The target is the EH domain of the protein TAX4 from Saccharomyces cerevisiae.

Target sequence: ANEDDESHLQPLNLPQDGLMLNLVVKDIWYRSNLPRDLLVQIYNMVDTRKDGTLDRKSFIVGMWLVDQCLYGRKLTNELDQRVWNSVDGYV

Starting minibinder: MSIEFSEEMVEIVRKVFALIAGGLSSKERREMLRELKAELKDLIKKEGKPIFYVLLDFLEDQENQ

Computed backbone of the complex, before any changes:
Amino acid sequence: ANEDDESHLQPLNLPQDGLMLNLVVKDIWYRSNLPRDLLVQIYNMVDTRKDGTLDRKSFIVGMWLVDQCLYGRKLTNELDQRVWNSVDGYV
Amino acid sequence: MSIEFSEEMVEIVRKVFALIAGGLSSKERREMLRELKAELKDLIKKEGKPIFYVLLDFLEDQENQ
């Protein structure tokens, strides 16, 4: 094996695109005191992977939805594509 | 629908994601945890958004291992 494997895996260059387990997402979101059914709905709206994890983009959108609900806004039935496009401008 | 992504909220959320899902060493995680708690406390003083309290509560539990 080449020692290039060690230089290839530099600590400073670790990807920021890990995956967050749904158990952790739920732990965070339950602290909001929002109704559980609402949190499940939010999770399902952002769960693009369907594998028990969220990527960074989905977590950010999910957190934004939780924040909106904490301000008293009603959750829509569908997540507007404009929301997903707007996150691309911030991530 | 009004979309209000604050850069401060997105940045702190990204950092929380990196803390949990970023493959950090135990030392890096501990340092990042300390930094994030301080940043959240400052954000709460600046603007006490409920989501910042949610994140701070979570991070404090991560420290009480």
């Amino acid at each position: 094996a080449n020692e290039d494997d060690e230089s290839h895996l530099q600590p400073l260059n670790l990807p920021q695109d890990g995956l967050m387990l749904n158990l952790v997402v739920k732990d965070i979101w339950y602290r909001s005191n929002l109704p559980r059914d609402l949190l499940v709905q939010i999770y399902n709206m952002v769960d693009t992977r369907k594998d028990g994890t969220l990527d960074r983009k989905s977590f950010i959108v999910g957190m934004w939805l939780v924040d909106q609900c904490l301000y008293g806004r009603k959750l829509t039935n569908e997540l507007d594509q404009r929301v997903w496009n707007s996150v691309d401008g911030y991530v | 629908m009004s979309i209000e992504f604050s850069e401060e909220m997105v940045e702190i959320v990204r950092k929380v994601f990196a803390l949990i899902a970023g493959g950090l060493s135990s030392k890096e995680r501990r340092e990042m945890l300390r930094e994030l708690k301080a940043e959240l406390k400052d954000l709460i003083k600046k603007e006490g958004k409920p989501i910042f309290y949610v994140l701070l509560d979570f991070l404090e539990d991560q420290e009480n291992q």

Every structure and binding outcome here is a computed prediction, not a measurement.

Problem: Is the E4V/V13I/F17Y variant predicted to bind the target more tightly than the starting design?

Solution: No, less tightly. On the binder's first helix, I13 keeps valine's contacts and Y17 adds hydrogen bonds to the target backbone. However, binder F5 leaves target S86 and V87, and binder M9 leaves target W64. No single change is clearly responsible, and the start remains the running best.

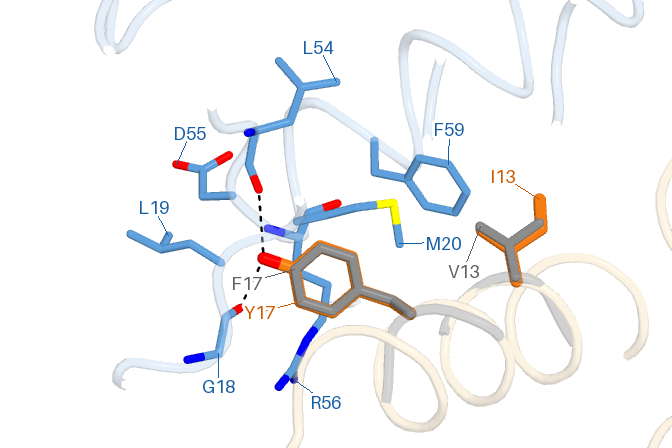
F17Y and V13I, with old side chains gray, new ones orange, and target residues including G18, R56 and F59 blue. Here and below, any dashes link polar atoms that lie close in one sampled model; the description keeps to bonds found in a majority of the models.

Problem: Is predicted binding preserved in the I51M/D61V variant?

Solution: Yes, essentially preserved. On the binder's third helix, M51 loses target V66 but gains a backbone hydrogen bond to target D67. Binder V61 still touches target R31 without aspartate's salt bridge, which appears dispensable. Neither change is kept.

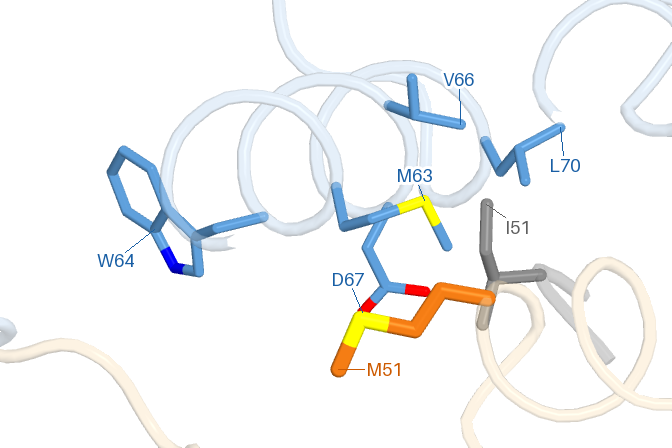
I51M beside target M63, V66 and D67.

Problem: Does V10Y/A18L/K49R/V54D weaken or strengthen the modelled association?

Solution: It does neither, and the start stands. Binder Y10 adds a hydrogen bond to the backbone of target Y90, and binder R49 preserves the salt bridge to target D67. Binder D54 loses valine's hydrophobic contact with target I28, so gains and losses may cancel.

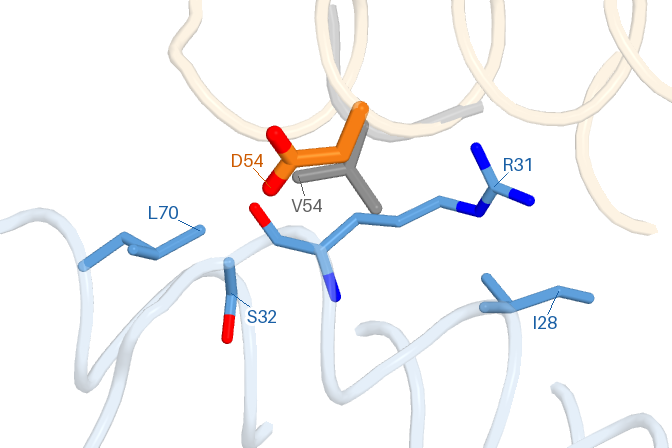
V54D with target I28, R31 and S32.

Problem: Does M9F/V10I leave predicted binding unchanged?

Solution: Yes, about unchanged. The ring of binder F9 reaches target M63 as well as methionine's partners, W64 and D67. Next door, binder I10 keeps target Y90 but loses I60. The pair is set aside.

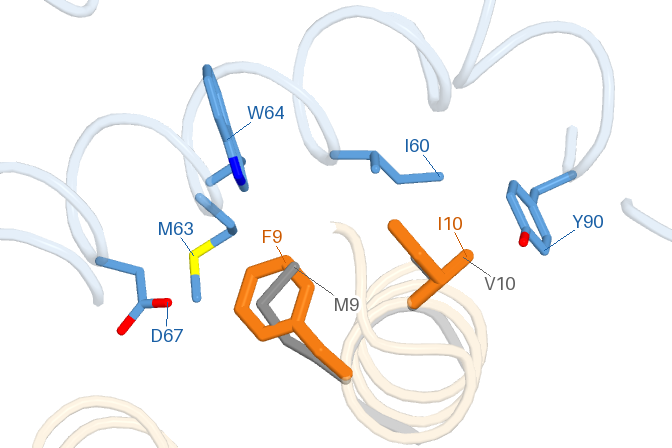
M9F and V10I with target I60, M63, W64 and Y90.

Problem: Is M1N/F5P/M9F/I20V expected to bind more tightly than the running best?

Solution: Yes, more tightly, and it becomes the running best. In the binder's opening loop, N1 gives up target W64, while P5 rests against target W64 and V83, abandoning phenylalanine's reach to S86, V87 and Y90. Binder F9 again adds target M63, and binder V20 keeps isoleucine's contacts. Proline may stiffen the loop, but its contribution is not isolated.

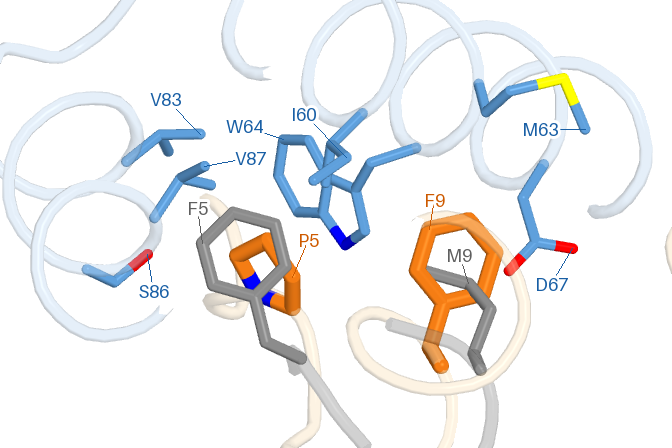
F5P and M9F with target M63, W64 and V83.

Problem: Is computed binding preserved in the I3Q/F9I/V13K/D57T variant?

Solution: No, it is greatly reduced, and the variant is dropped. Binder I9 loses the ring's hold on target M63, W64 and D67, and binder T57 cannot form a salt bridge with target R31. Binder K13 loses target F59 and brings a charge against hydrophobic I60 and M63, which is probably costly.

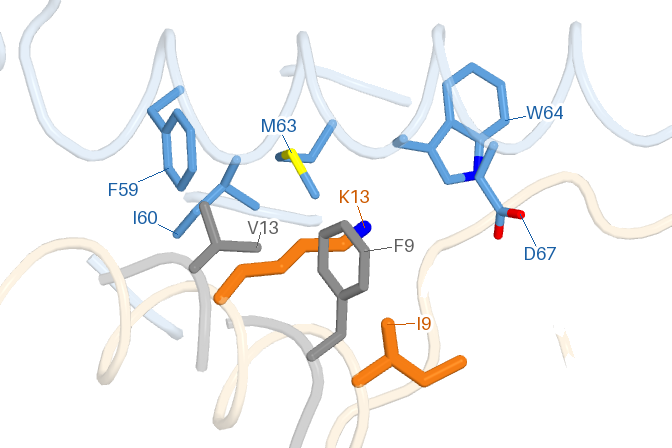
V13K and F9I with target F59, I60, M63 and W64.

Problem: Does E4Y/V10H/K49D weaken or strengthen the predicted association?

Solution: It weakens it sharply and is discarded. The binder docks differently: its residue 4 moves from target S86 to around I28, and its residue 10 from target I60 and Y90 to D67, L70 and Y71. Binder D49 pairs with target R31 instead of D67. Charge reversal and a more polar residue 10 may both disfavor the original arrangement.

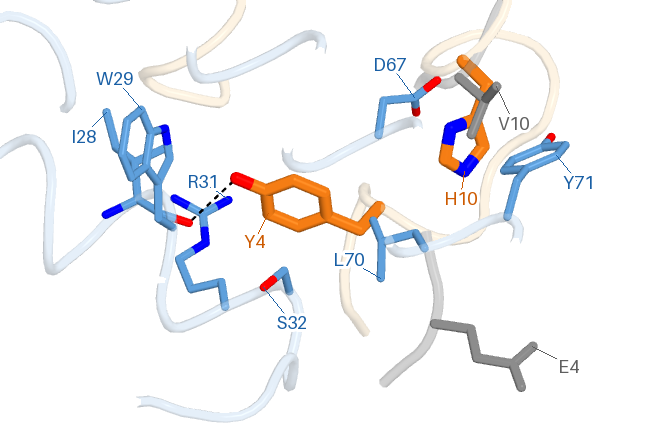
E4Y and V10H with target I28, R31, D67 and Y71, the old binder laid onto the new pose.

Problem: Does R14S/I51A leave modelled binding unchanged?

Solution: No, it goes up, giving a new running best. Binder R14 sits close to target R56, positive beside positive, and serine replaces that likely repulsion with hydrogen bonds. Binder A51 sheds contacts with target M63, V66 and L70 but gains a backbone hydrogen bond to D67. Charge relief is a plausible cause, though either change could contribute.

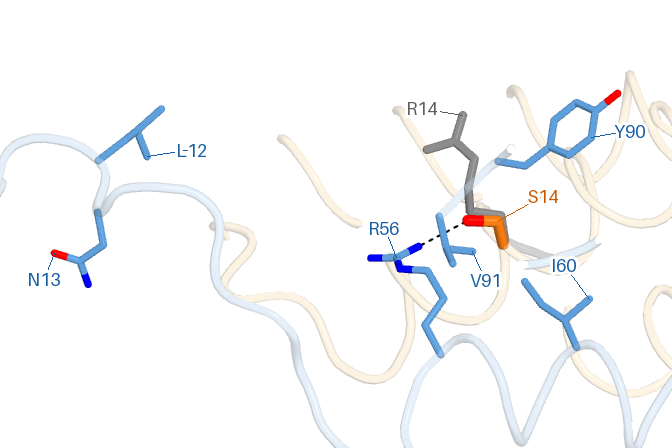
R14S with target R56, I60 and Y90.

Problem: Is E4Y/D61E predicted to bind more tightly than the running best?

Solution: No, about as tightly, so it is not adopted. Binder Y4 extends the loop's contact from target S86 to R82 and V83, without evident benefit. Binder E61 retains the negative charge and the salt bridge to target R31.

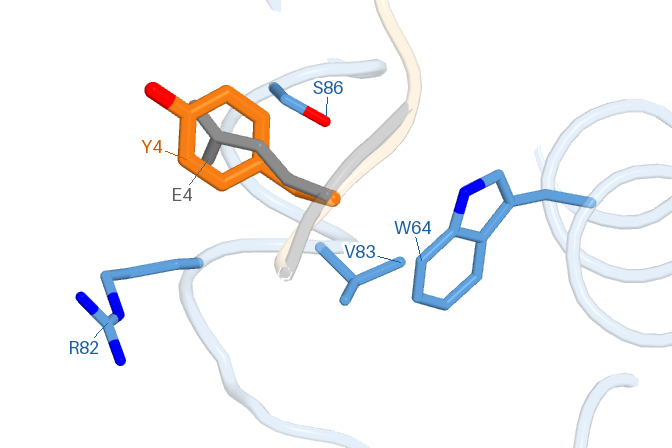
E4Y with target R82, V83 and S86.

Problem: Is predicted binding preserved with V10I/V13T/A51G?

Solution: Yes, essentially, and the running best stands. Binder I10 adds target V87 and Y90, while binder T13 keeps M63 but loses F59 and I60 on the target. Binder G51 retains the backbone hydrogen bond to target D67, which needs no side chain. Threonine's valine-like shape may make its polarity tolerable.

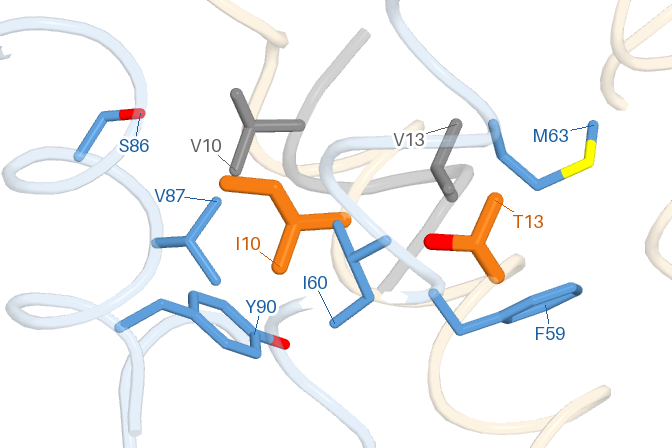
V10I and V13T with target F59, I60, M63 and Y90.

Problem: Does S14A/F17Y/Q65F weaken or strengthen the computed association?

Solution: It does neither, and nothing carries forward. Binder A14 loses its hydrogen bonds to target R56, while the hydroxyl of binder Y17 bonds to the target backbone at G18, L54 and R56. Tyrosine keeps phenylalanine's packing, suggesting that either ring suits this site. Binder F65 makes no lasting contact.

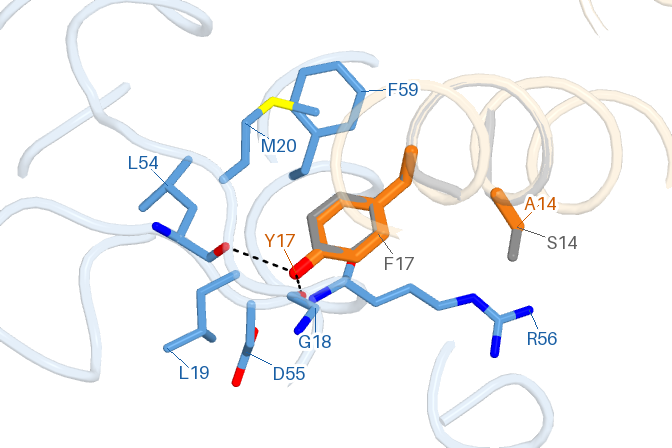
F17Y and S14A with target G18, L54, R56 and F59.

Problem: Does E4V/S14W/V20W/A51R leave predicted binding unchanged?

Solution: No, it falls steeply, and the changes are rejected. Binder R51 forms a salt bridge with target D67 as binder K49 loses its own, and binder P50 lifts off target L70 and Y71. Both tryptophans and binder V4 gain contacts, but the added bulk may keep the helices from seating together.

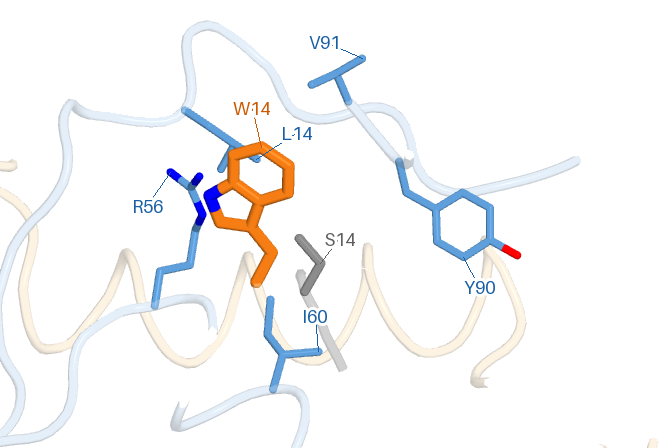
S14W with target L14, R56, I60 and V91.

Problem: Is E28W/D61W expected to bind more tightly than the running best?

Solution: No, about as tightly, and it is left behind. Binder residue 28, on the second helix, has no stable partner on the target either way. Binder W61 lies against target R31 without a salt bridge, again suggesting that this charge is optional.

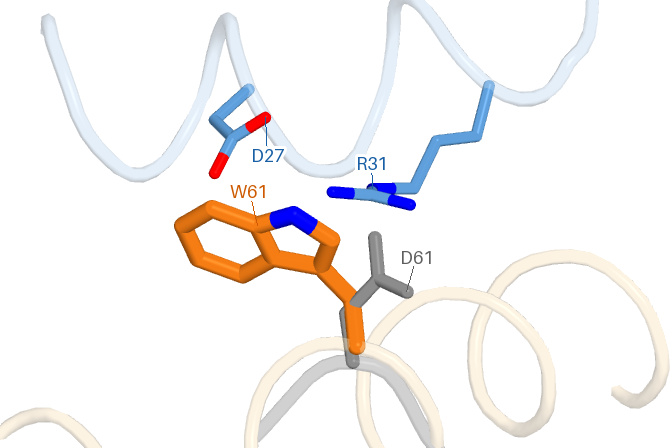
D61W with target D27 and R31.

Problem: Is modelled binding preserved in the E4T/E7K/A18D variant?

Solution: Preserved and slightly improved, making this the running best. Binder T4 adds target R82 and V83, and binder K7 newly reaches target Y90. Binder D18 forms a salt bridge with target R56, which alanine only grazes. Complementing that positive charge may help, although the changes are not tested separately.

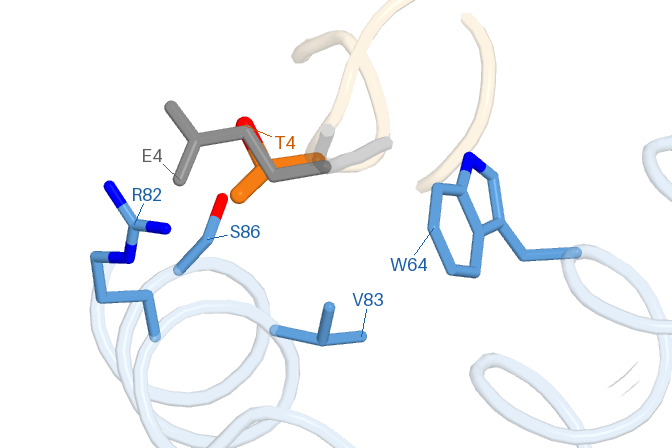
E4T with target R82, V83 and S86.

Problem: Does N1W/V13S/F17Q weaken or strengthen the predicted association?

Solution: It weakens it greatly and is dropped. Binder S13 loses target F59 and M63, and binder Q17 loses target L19 and D55 despite bonding to the backbone of G18. Binder W1 settles against target R73, apparently too little to offset making two central hydrophobic side chains polar.

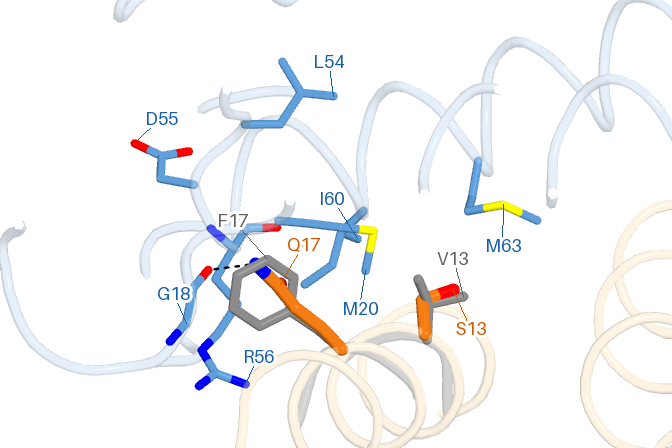
F17Q and V13S with target G18, M20, I60 and M63.

Problem: Does I3S/V10I/S14A leave computed binding unchanged?

Solution: Yes, about unchanged, so the running best stays. Binder residue 3 only skims the target either way, and binder I10 keeps valine's partners. Binder A14 again forfeits hydrogen bonds to target R56, suggesting that serine's earlier value, if any, lies in removing arginine.

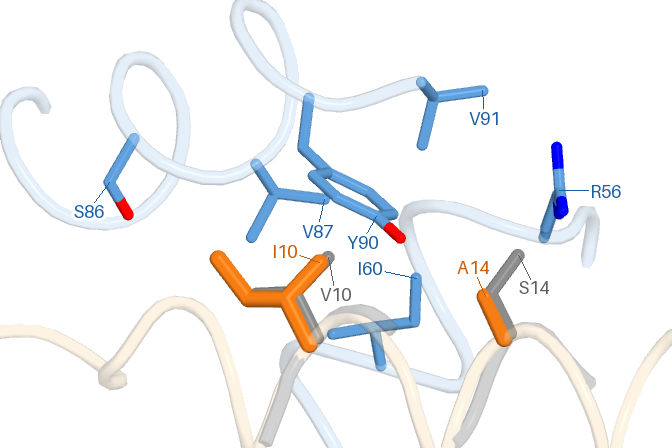
V10I and S14A with target R56, I60, V87 and Y90.

Problem: Is S2P/T4I/V10I/K49V predicted to bind more tightly than the running best?

Solution: No, about as tightly, and it is not retained. Both isoleucines keep their predecessors' contacts. Binder V49 loses the salt bridge to target D67, which is either a modest contributor or offset by gains such as binder P2's backbone hydrogen bond to target R73.

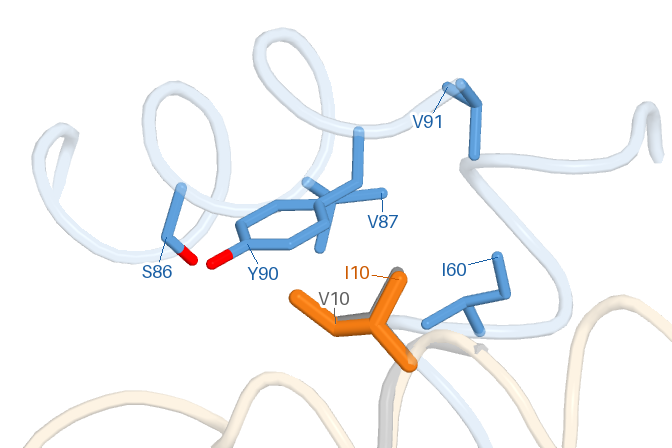
V10I with target I60, V87 and Y90.

Problem: Is predicted binding preserved with S14W/A21N/D57W?

Solution: Yes, essentially preserved, and the running best is unaltered. Binder W14 trades hydrogen bonding for packing against target R56 and V91. Binder N21 loses the backbone hydrogen bond to target G18, and binder W57 touches target R31 without aspartate's polar bonds. The contacts do not clearly explain why these losses are tolerated.

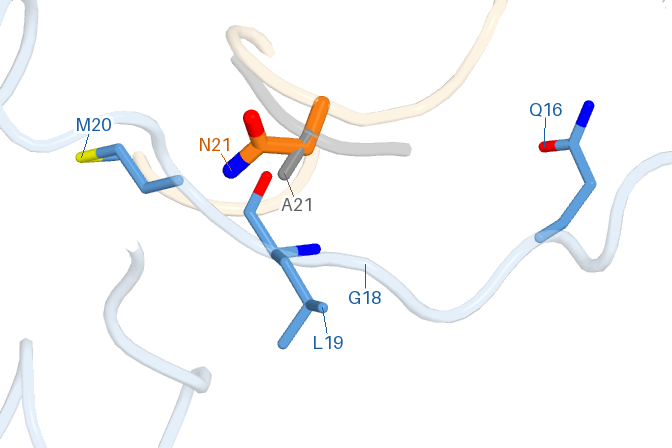
A21N with target G18, L19 and M20.

The best design overall combines M1N/F5P/M9F/I20V, R14S/I51A and E4T/E7K/A18D, and is predicted to bind far better than the start.

Final sequence: NSITPSKEFVEIVSKVFDLVAGGLSSKERREMLRELKAELKDLIKKEGKPAFYVLLDFLEDQENQ

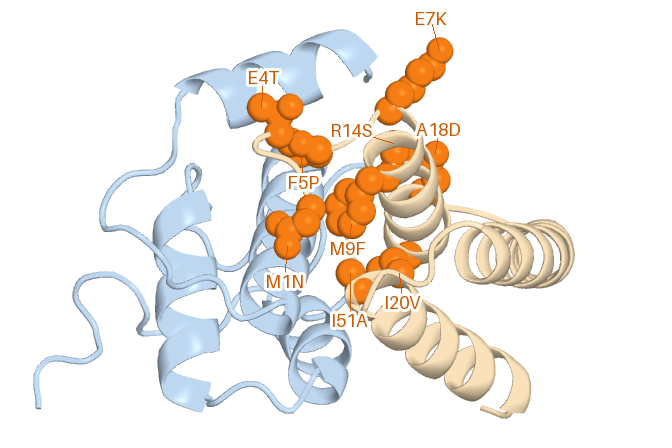
The final complex, with the target pale blue, the binder pale orange, and side chains that differ from the start as orange spheres.

What does this target want from a binder? The predictions favor a hydrophobic face on the first helix: F9 against target M63 and W64, valine or isoleucine at 10 against target I60 and Y90, compact V13 against target F59, I60 and M63, and an aromatic ring at 17 between target G18–M20 and D55–F59. Near target R56, they favor an uncharged binder residue 14 and perhaps an acidic residue 18. The binder's opening loop meets target W64 and V83 through P5.

On the binder's third helix, the favored design has P50 against target L70 and Y71, a small residue 51 beside target D67, and V54 and F58 against target I28 and R31. Individual salt bridges from binder positions 49, 57 and 61 appear replaceable.

Since every step combines changes, the warnings are inferences too. On the binder, the predictions argue against lysine or serine at 13, trading the rings at 9 and 17 for isoleucine and glutamine, reversing the charge at 49 alongside histidine at 10, and crowding 20 and 51 together with large side chains.